# Mutating a minibinder against a DUF4365 domain-containing protein

The target is a DUF4365 domain-containing protein from Cystobacterineae, and the sequence used here may be a single domain of it. The site combines a hydrophobic patch, formed by strands and a neighboring helix, with loops carrying polar and charged groups.

Target sequence: MQLNDRKEQFSIAYVHAVASAAGVITSPMNHVDRLSVDIKLTGMPPAYPRCPEVNVQLKCTSNFELDEHDFGFPLPIKNYDDLRDDNLSVPRILIVLLVPKNIQDWLDIDESRMLARNCAYWHSLRGELPTTNKETVTVRVPRKNVTVHRLKQRA

Starting binder, 66 residues: MTLREELEELIEEFVKENPNYTFDSMAGIVMQYTVFNLGGAYAELDDDELKELIEFVKEYMEENKK

Structure prediction before any mutation:
């Protein structure tokens, strides 16, 4: 499996783990890329009584520079235009997983824990303006949108 | 009125005024924040988490109203 395929599969596994812990199932959507959706998230009862849905375009990169509040990600124009649609009944979001350049640093596992490096970040482009760019547009992904699993303090 | 009822009322008023949104699409936005920023299940959120979620939803609505 080539590196880009490994990045894709690792990012799917990351989102699956986060979603599963929250009572949300993931469904792959690989057959026709007309809508720029890789994964559908569906909240399941009893965790999510209304079975809400979110569609996800998933990206994974080892090439990034973090600024204080955000980072830039070069998004293909097709994905940008599909994600900025303001009339969707199911929300579409971008999720970018940032991974180390060395694949050996992606997972660190022992009997006590599993550590996946580094973090995924979500971003909504809904309602964004069209671009005149030809191939990619650099979107600013806010770092406050980091995927976290919070440990609750018990009383 | 419970915090969950307060959130549902906020969504009902928002979708009434913003036809690009439905209650179901806003339910997706709520799930997105709950899963990724709160790290939990909506049905299991405590009051502090629900207050954080409501603040996020109000900010989202302000940024996306027409």

Every structure and binding outcome here comes from prediction, with nothing measured. Each candidate is made from the best design so far, called the parent sequence, and compared with it.

## 1. V35A

Binder Val35, in helix 2, rests against target Ala22 and Tyr48. With alanine here, predicted binding is improved, and V35A enters the parent sequence.

Ala35 only grazes target Val18, Ala22, Val24 and Tyr48. Binder Thr34 trades packing against target Tyr48 for a hydrogen bond, and binder Ser25 reaches target Pro91. The smaller side chain may let the helix settle more comfortably.

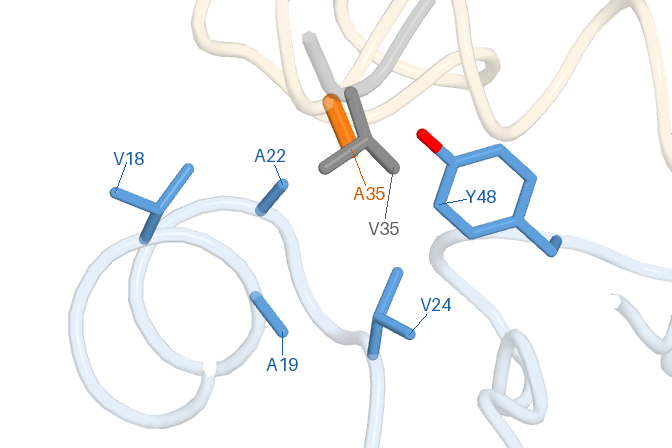
V35A beside target Val18, Ala22, Val24 and Tyr48, with the old side chain gray, the new one orange and target residues blue. Each close-up shows one of several predicted models, with close polar atoms joined by dashes; a bond that most other predictions lack is treated as absent in the text.

## 2. I29V

Ile29, in binder helix 2, lies against target Pro91. Shortening it to valine leaves predicted binding unchanged, so the parent sequence stays.

Val29 makes only marginal contact with the proline, suggesting that this packing contributes little.

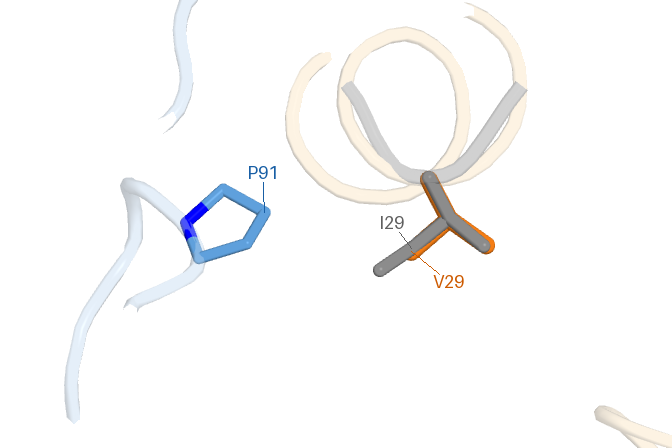
I29V with target Pro91.

## 3. T34I

Binder Thr34, in helix 2, hydrogen-bonds to target Tyr48. The isoleucine candidate is expected to be a weaker binder and is dropped.

Ile34 has no hydroxyl and hardly meets the tyrosine. In the following binder loop, Gly40, Ala41 and Ala43 lose contacts with target Ala47 and Tyr48, so the added bulk probably pushes the loops apart.

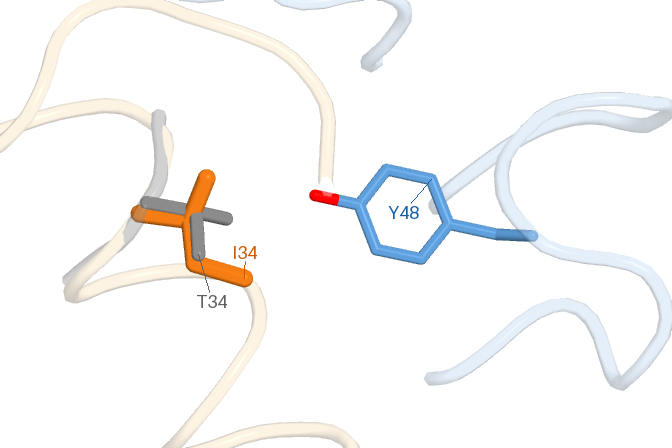
T34I with target Tyr48.

## 4. F36Q and L38I

In binder helix 2, Phe36 sits among target Val18, Leu41, Ile95, Trp122 and Thr147, while Leu38 has no lasting target contact. Predicted binding is unchanged by the pair, and neither mutation is kept.

Gln36 retains contact with target Trp122 and Thr147 and hydrogen-bonds to Thr147 and the backbones of Ala120 and Val148. Ile38 skims target Val148 and Arg150. Polar bonds may offset the lost hydrophobic packing.

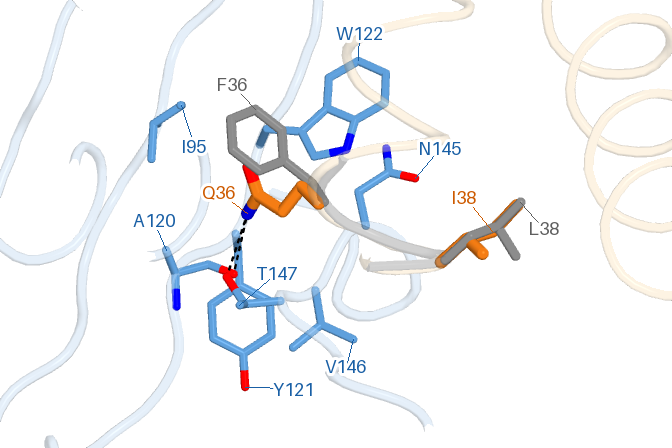
F36Q and L38I, with target residues including Ile95, Ala120, Trp122 and Thr147.

## 5. Q32I

Gln32, in binder helix 2, lies against target Ile93 and Trp122. Isoleucine improves predicted binding, and Q32I is carried forward.

Ile32 keeps those partners and adds target Val54. A hydrocarbon side chain likely suits this nonpolar patch better than an amide, which is costly to bury without hydrogen bonds. Binder Thr34 returns to packing against target Tyr48, and binder Tyr42 gains a backbone hydrogen bond with target Ala47.

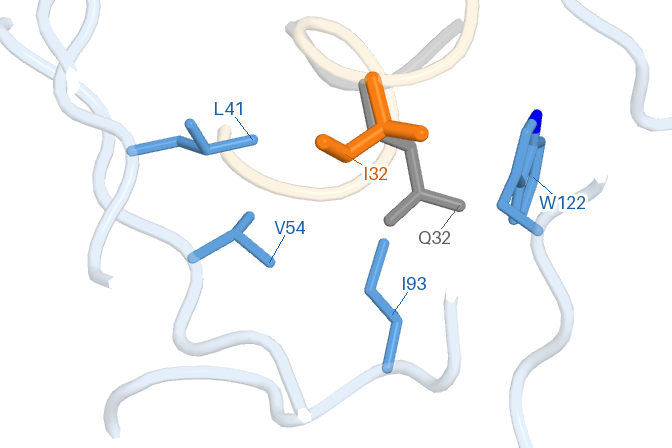
Q32I among target Leu41, Val54, Ile93 and Trp122.

## 6. M61Q

Binder Met61, in helix 3, has no persistent contact with the target. Glutamine makes no difference to predicted binding and is not adopted.

Gln61 also stays clear of the target, which probably explains the tolerance.

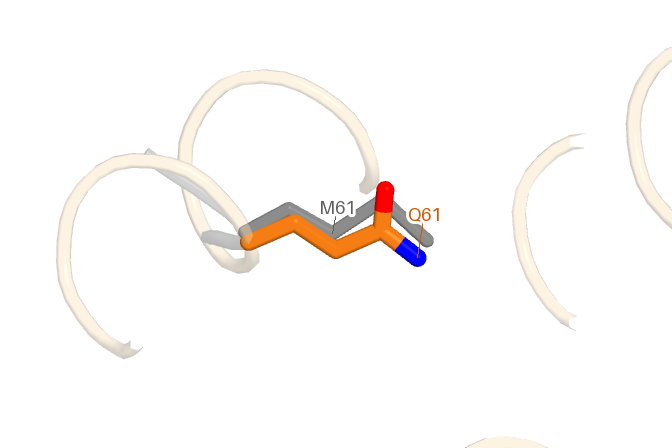
M61Q, with no target residue near enough to draw.

## 7. A27W and F36L

In binder helix 2, Ala27 just brushes target Pro52, and Phe36 contacts target Val18, Leu41, Ile95, Trp122 and Thr147. This candidate is expected to be a stronger binder, and both mutations join the parent sequence.

Trp27 spreads over target Pro49, Arg50 and Pro52 and hydrogen-bonds to the Pro49 backbone. Leu36 keeps target Trp122 and Thr147 and forms a backbone hydrogen bond to His149. Binder Tyr42 gains target Pro49, and binder Tyr60 bonds to target Ser124. An indole is a plausible match for a proline-rich loop, but neither mutation is tested alone, so the credit cannot be divided.

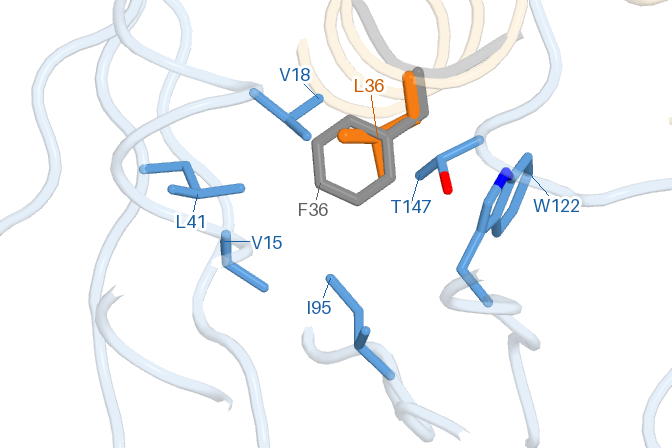
F36L among target Val18, Leu41, Ile95, Trp122 and Thr147.

## 8. W27Y and G28N

Binder Trp27 covers target Pro49, Arg50 and Pro52, while its helix neighbor Gly28 lightly meets target Pro52, Glu53 and Val54. Predicted binding is sharply reduced, and the pair is discarded.

Tyr27 loses target Pro52 and the hydrogen bond to Pro49. Asn28 presses against target Pro52, Glu53 and Pro91 and bonds to the Glu53 backbone. The smaller ring, crowding where glycine had no side chain, or both could be responsible.

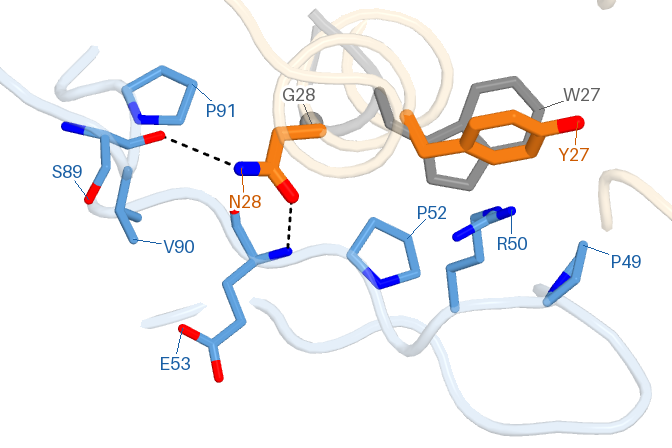
G28N and W27Y, with target Pro49, Arg50, Pro52, Glu53 and Pro91.

## 9. I32L and G39H

Binder Ile32 contacts target Val54, Ile93 and Trp122, and Gly39, in the loop after helix 2, makes a backbone hydrogen bond to target Lys152. With predicted binding unchanged, the parent sequence stands.

Leu32 has the same partners as isoleucine, consistent with the patch accepting either shape. His39 instead bonds to the target Thr147 backbone and lies against Val148 and His149.

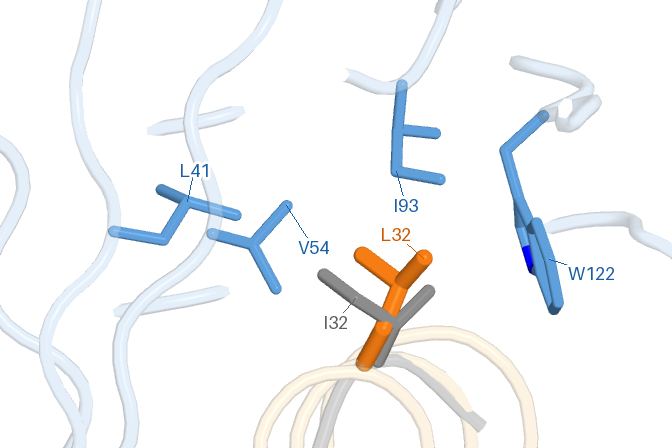
I32L among target Leu41, Val54, Ile93 and Trp122.

## 10. T34F

Binder Thr34 now rests against target Tyr48. Phenylalanine is expected to give a much weaker binder and is rejected.

Phe34 still contacts the tyrosine, but binder Ala41 loses its packing with target Ala47, and binder Tyr42 its backbone bond to that residue. As with isoleucine, a side chain larger than threonine seems to disturb the neighboring loop.

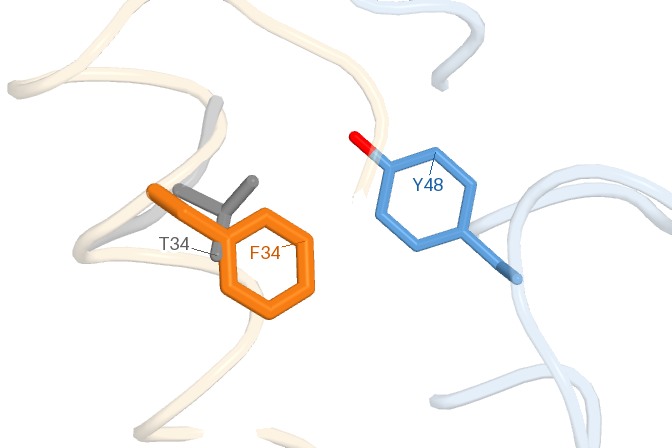
T34F with target Tyr48.

## 11. A41L

Binder loop residue Ala41 touches target Ala47. Predicted binding holds level with leucine, which is not retained.

Binder Leu41 reaches target Ala22 as well as Ala47. There appears to be room here, but little reward for filling it.

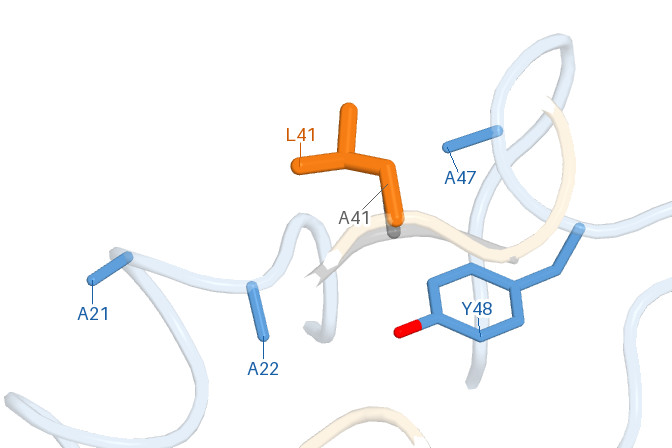
A41L near target Ala21, Ala22, Ala47 and Tyr48.

## 12. L38M

Leu38, at the end of binder helix 2, now grazes target His149, Leu151 and Lys152. Methionine leaves predicted binding unchanged and is set aside.

Met38 only brushes target His149, and binder Leu36 loses its backbone bond to that residue. This peripheral position seems to accept another nonpolar side chain.

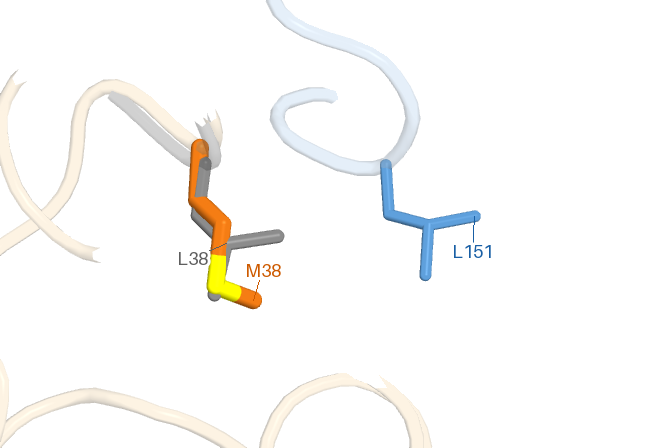
L38M with target Leu151.

## 13. L38K

Binder Leu38, loosely touching target His149, Leu151 and Lys152, becomes lysine. Predicted binding is reduced, so leucine stays.

Lys38 scarcely reaches target His149, and farther along the helix binder Trp27 loses its contacts with target Pro49 and Pro52. Since methionine is tolerated, charge is a plausible cause: target Arg150 and Lys152 are also positive and may repel the lysine, shifting the helix.

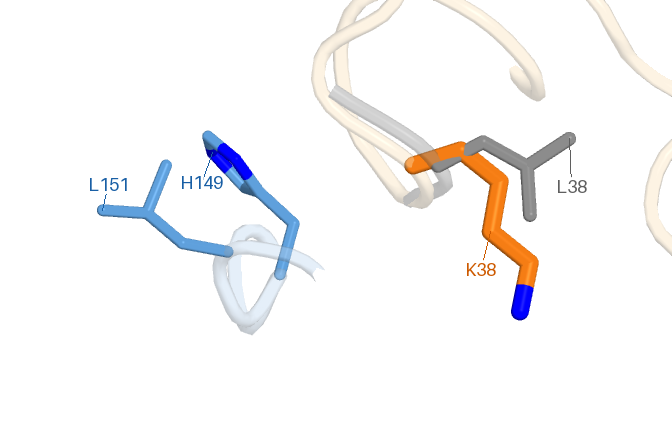
L38K with target His149 and Leu151.

## 14. N37S

Asn37, in binder helix 2, hydrogen-bonds to target Trp122 and the Lys144 backbone. The serine candidate is expected to be a weaker binder and goes no further.

Ser37 keeps only the bond to the tryptophan. In binder helix 3, Tyr60 loses its bond to target Ser124, and Glu63 its salt bridge to target Lys144. Serine is probably too short to bridge the partners that asparagine's amide reaches.

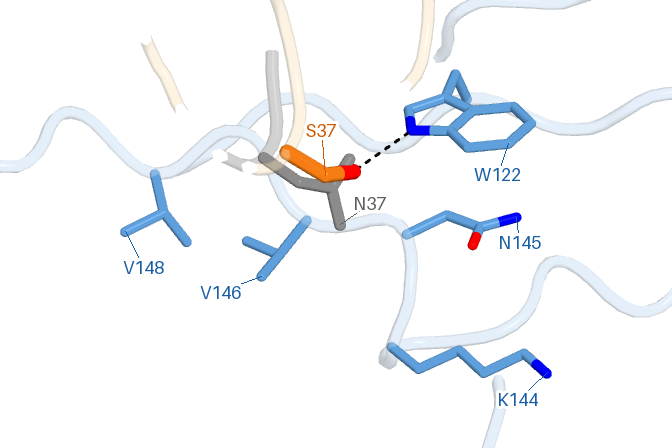
N37S near target Trp122, Lys144, Asn145, Val146 and Val148.

## 15. G39A

Binder Gly39 bonds through its backbone to target Lys152. Predicted binding is unchanged with alanine, and the parent sequence keeps glycine.

Ala39 lacks that bond and lightly touches target His149. Together with the histidine candidate, this suggests that neither glycine nor its bond is essential.

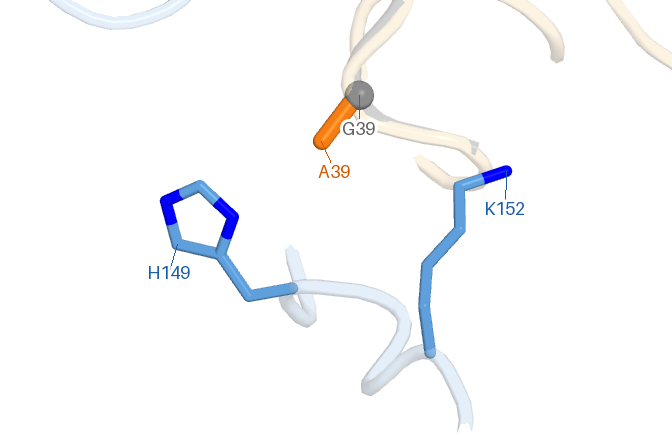
G39A with target His149 and Lys152.

## 16. A35L and N37W

Binder Ala35 skims target Val18, Ala22, Val24, Tyr48 and His149, while binder Asn37 bonds to target Trp122 and Lys144. Enlarging both reduces predicted binding, and neither mutation is kept.

Leu35 meets target Val18, Ala19 and Val24 and makes a backbone bond to Tyr48. Trp37 contacts target Lys144 and bonds to its backbone, but loses Trp122, as does binder Phe56. Either mutation could be the cause, since earlier candidates favor a small residue at 35 and asparagine at 37.

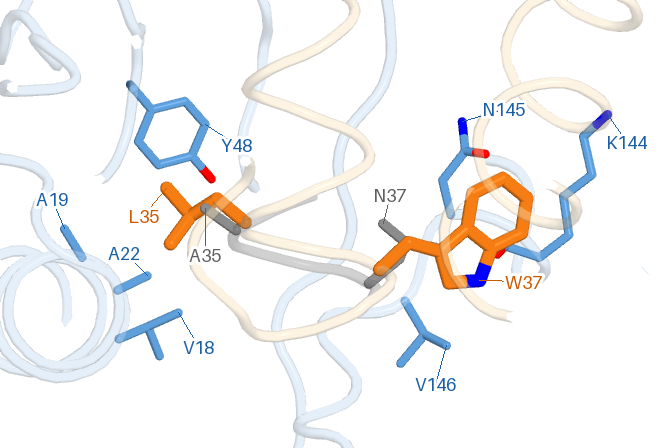
N37W and A35L, with target Val18, Ala19, Ala22, Tyr48 and Lys144.

## 17. G28R and A41M

Binder Gly28 sits just off target Pro52, Glu53 and Val54, and binder Ala41 touches target Ala47. The candidate is expected to be a far weaker binder and is discarded.

Arg28 contacts target Pro52, Glu53, Val54 and Pro91 and bonds to the backbones of Glu53 and Ser89. Met41 reaches target Ala22, Gly23 and Ala47. As in the Asn28 candidate, binder Ser25 loses target Pro91, and binder Met31 loses target Thr42. Because leucine is tolerated at 41, crowding at 28 is the likelier cause, though it is not isolated.

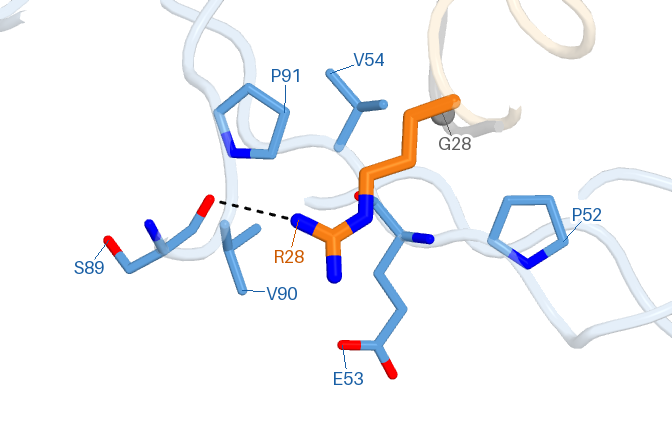
G28R with target Pro52, Glu53, Val54, Ser89 and Pro91.

## 18. N20D and T34V

Binder loop residue Asn20 hydrogen-bonds to target Asp86 and, through its backbone, to Arg126, while binder Thr34 rests against target Tyr48. Predicted binding shows no real change, and the parent sequence remains.

Asp20 keeps the backbone bond but brings a like charge close to target Asp86. Val34 preserves the tyrosine contact. Valine is about as large as threonine, suggesting that size matters more here than the hydroxyl.

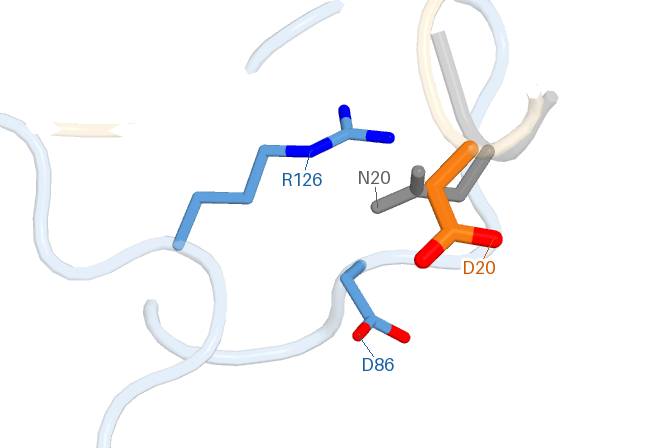
N20D with target Asp86 and Arg126.

## 19. A43R and E59M

Binder loop residue Ala43 touches target Ala47 and shares a backbone hydrogen bond with it, and Glu59, in binder helix 3, forms a salt bridge with target Lys144. The pair leaves predicted binding unchanged and is not carried forward.

Arg43 keeps the Ala47 contacts and adds target Pro46, while Met59 makes no stable target contact. The salt bridge may be dispensable, or its loss may be offset by the arginine.

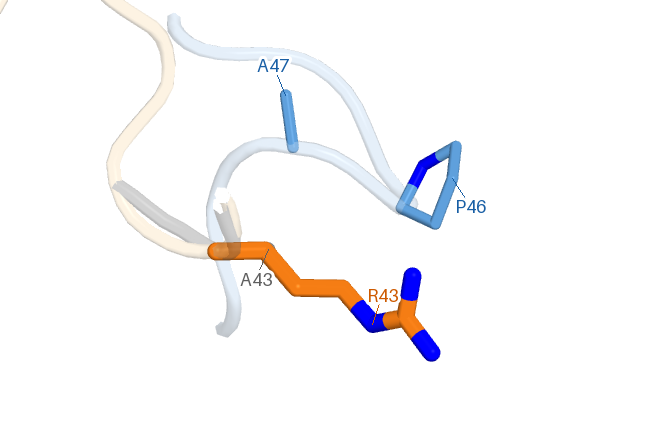
A43R with target Pro46 and Ala47.

## The resulting design

The best design is candidate 7, carrying A27W, Q32I, V35A and F36L. Its interface is confidently modelled, and it is expected to be a much stronger binder than the starting design.

Final sequence: MTLREELEELIEEFVKENPNYTFDSMWGIVMIYTALNLGGAYAELDDDELKELIEFVKEYMEENKK

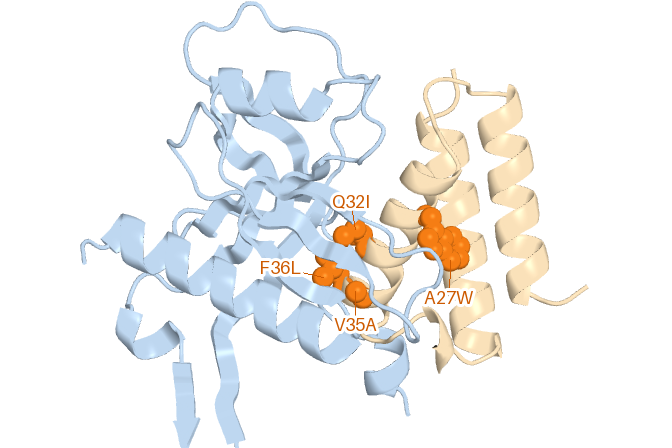
The final complex, with the target pale blue, the binder pale orange and side chains that differ from the start as orange spheres.

## What the predictions favor

Binder helix 2 carries the modelled interface. The predictions favor an aliphatic residue at 32 against target Val54, Ile93 and Trp122, a small one at 35, and asparagine at 37 to bridge target Trp122 and Lys144. Tryptophan at 27, over target Pro49 to Pro52, is favored together with leucine at 36. Binder Met31 makes broad contacts, including target Val24, Leu41 and Tyr48, but is never varied.

Position 34 suits a threonine-sized residue, which appears to let binder residues 40 to 43 pair with target Ala47 and Tyr48, largely through the backbone. The substitutions tried at binder positions 29, 39, 41, 43 and 61 are tolerated without predicted gain.

The predictions argue against bulk at 34, lysine at 38 and serine at 37. Glycine is the safest choice at 28, since both candidates that replace it, each with a second mutation, fare much worse despite new contacts there.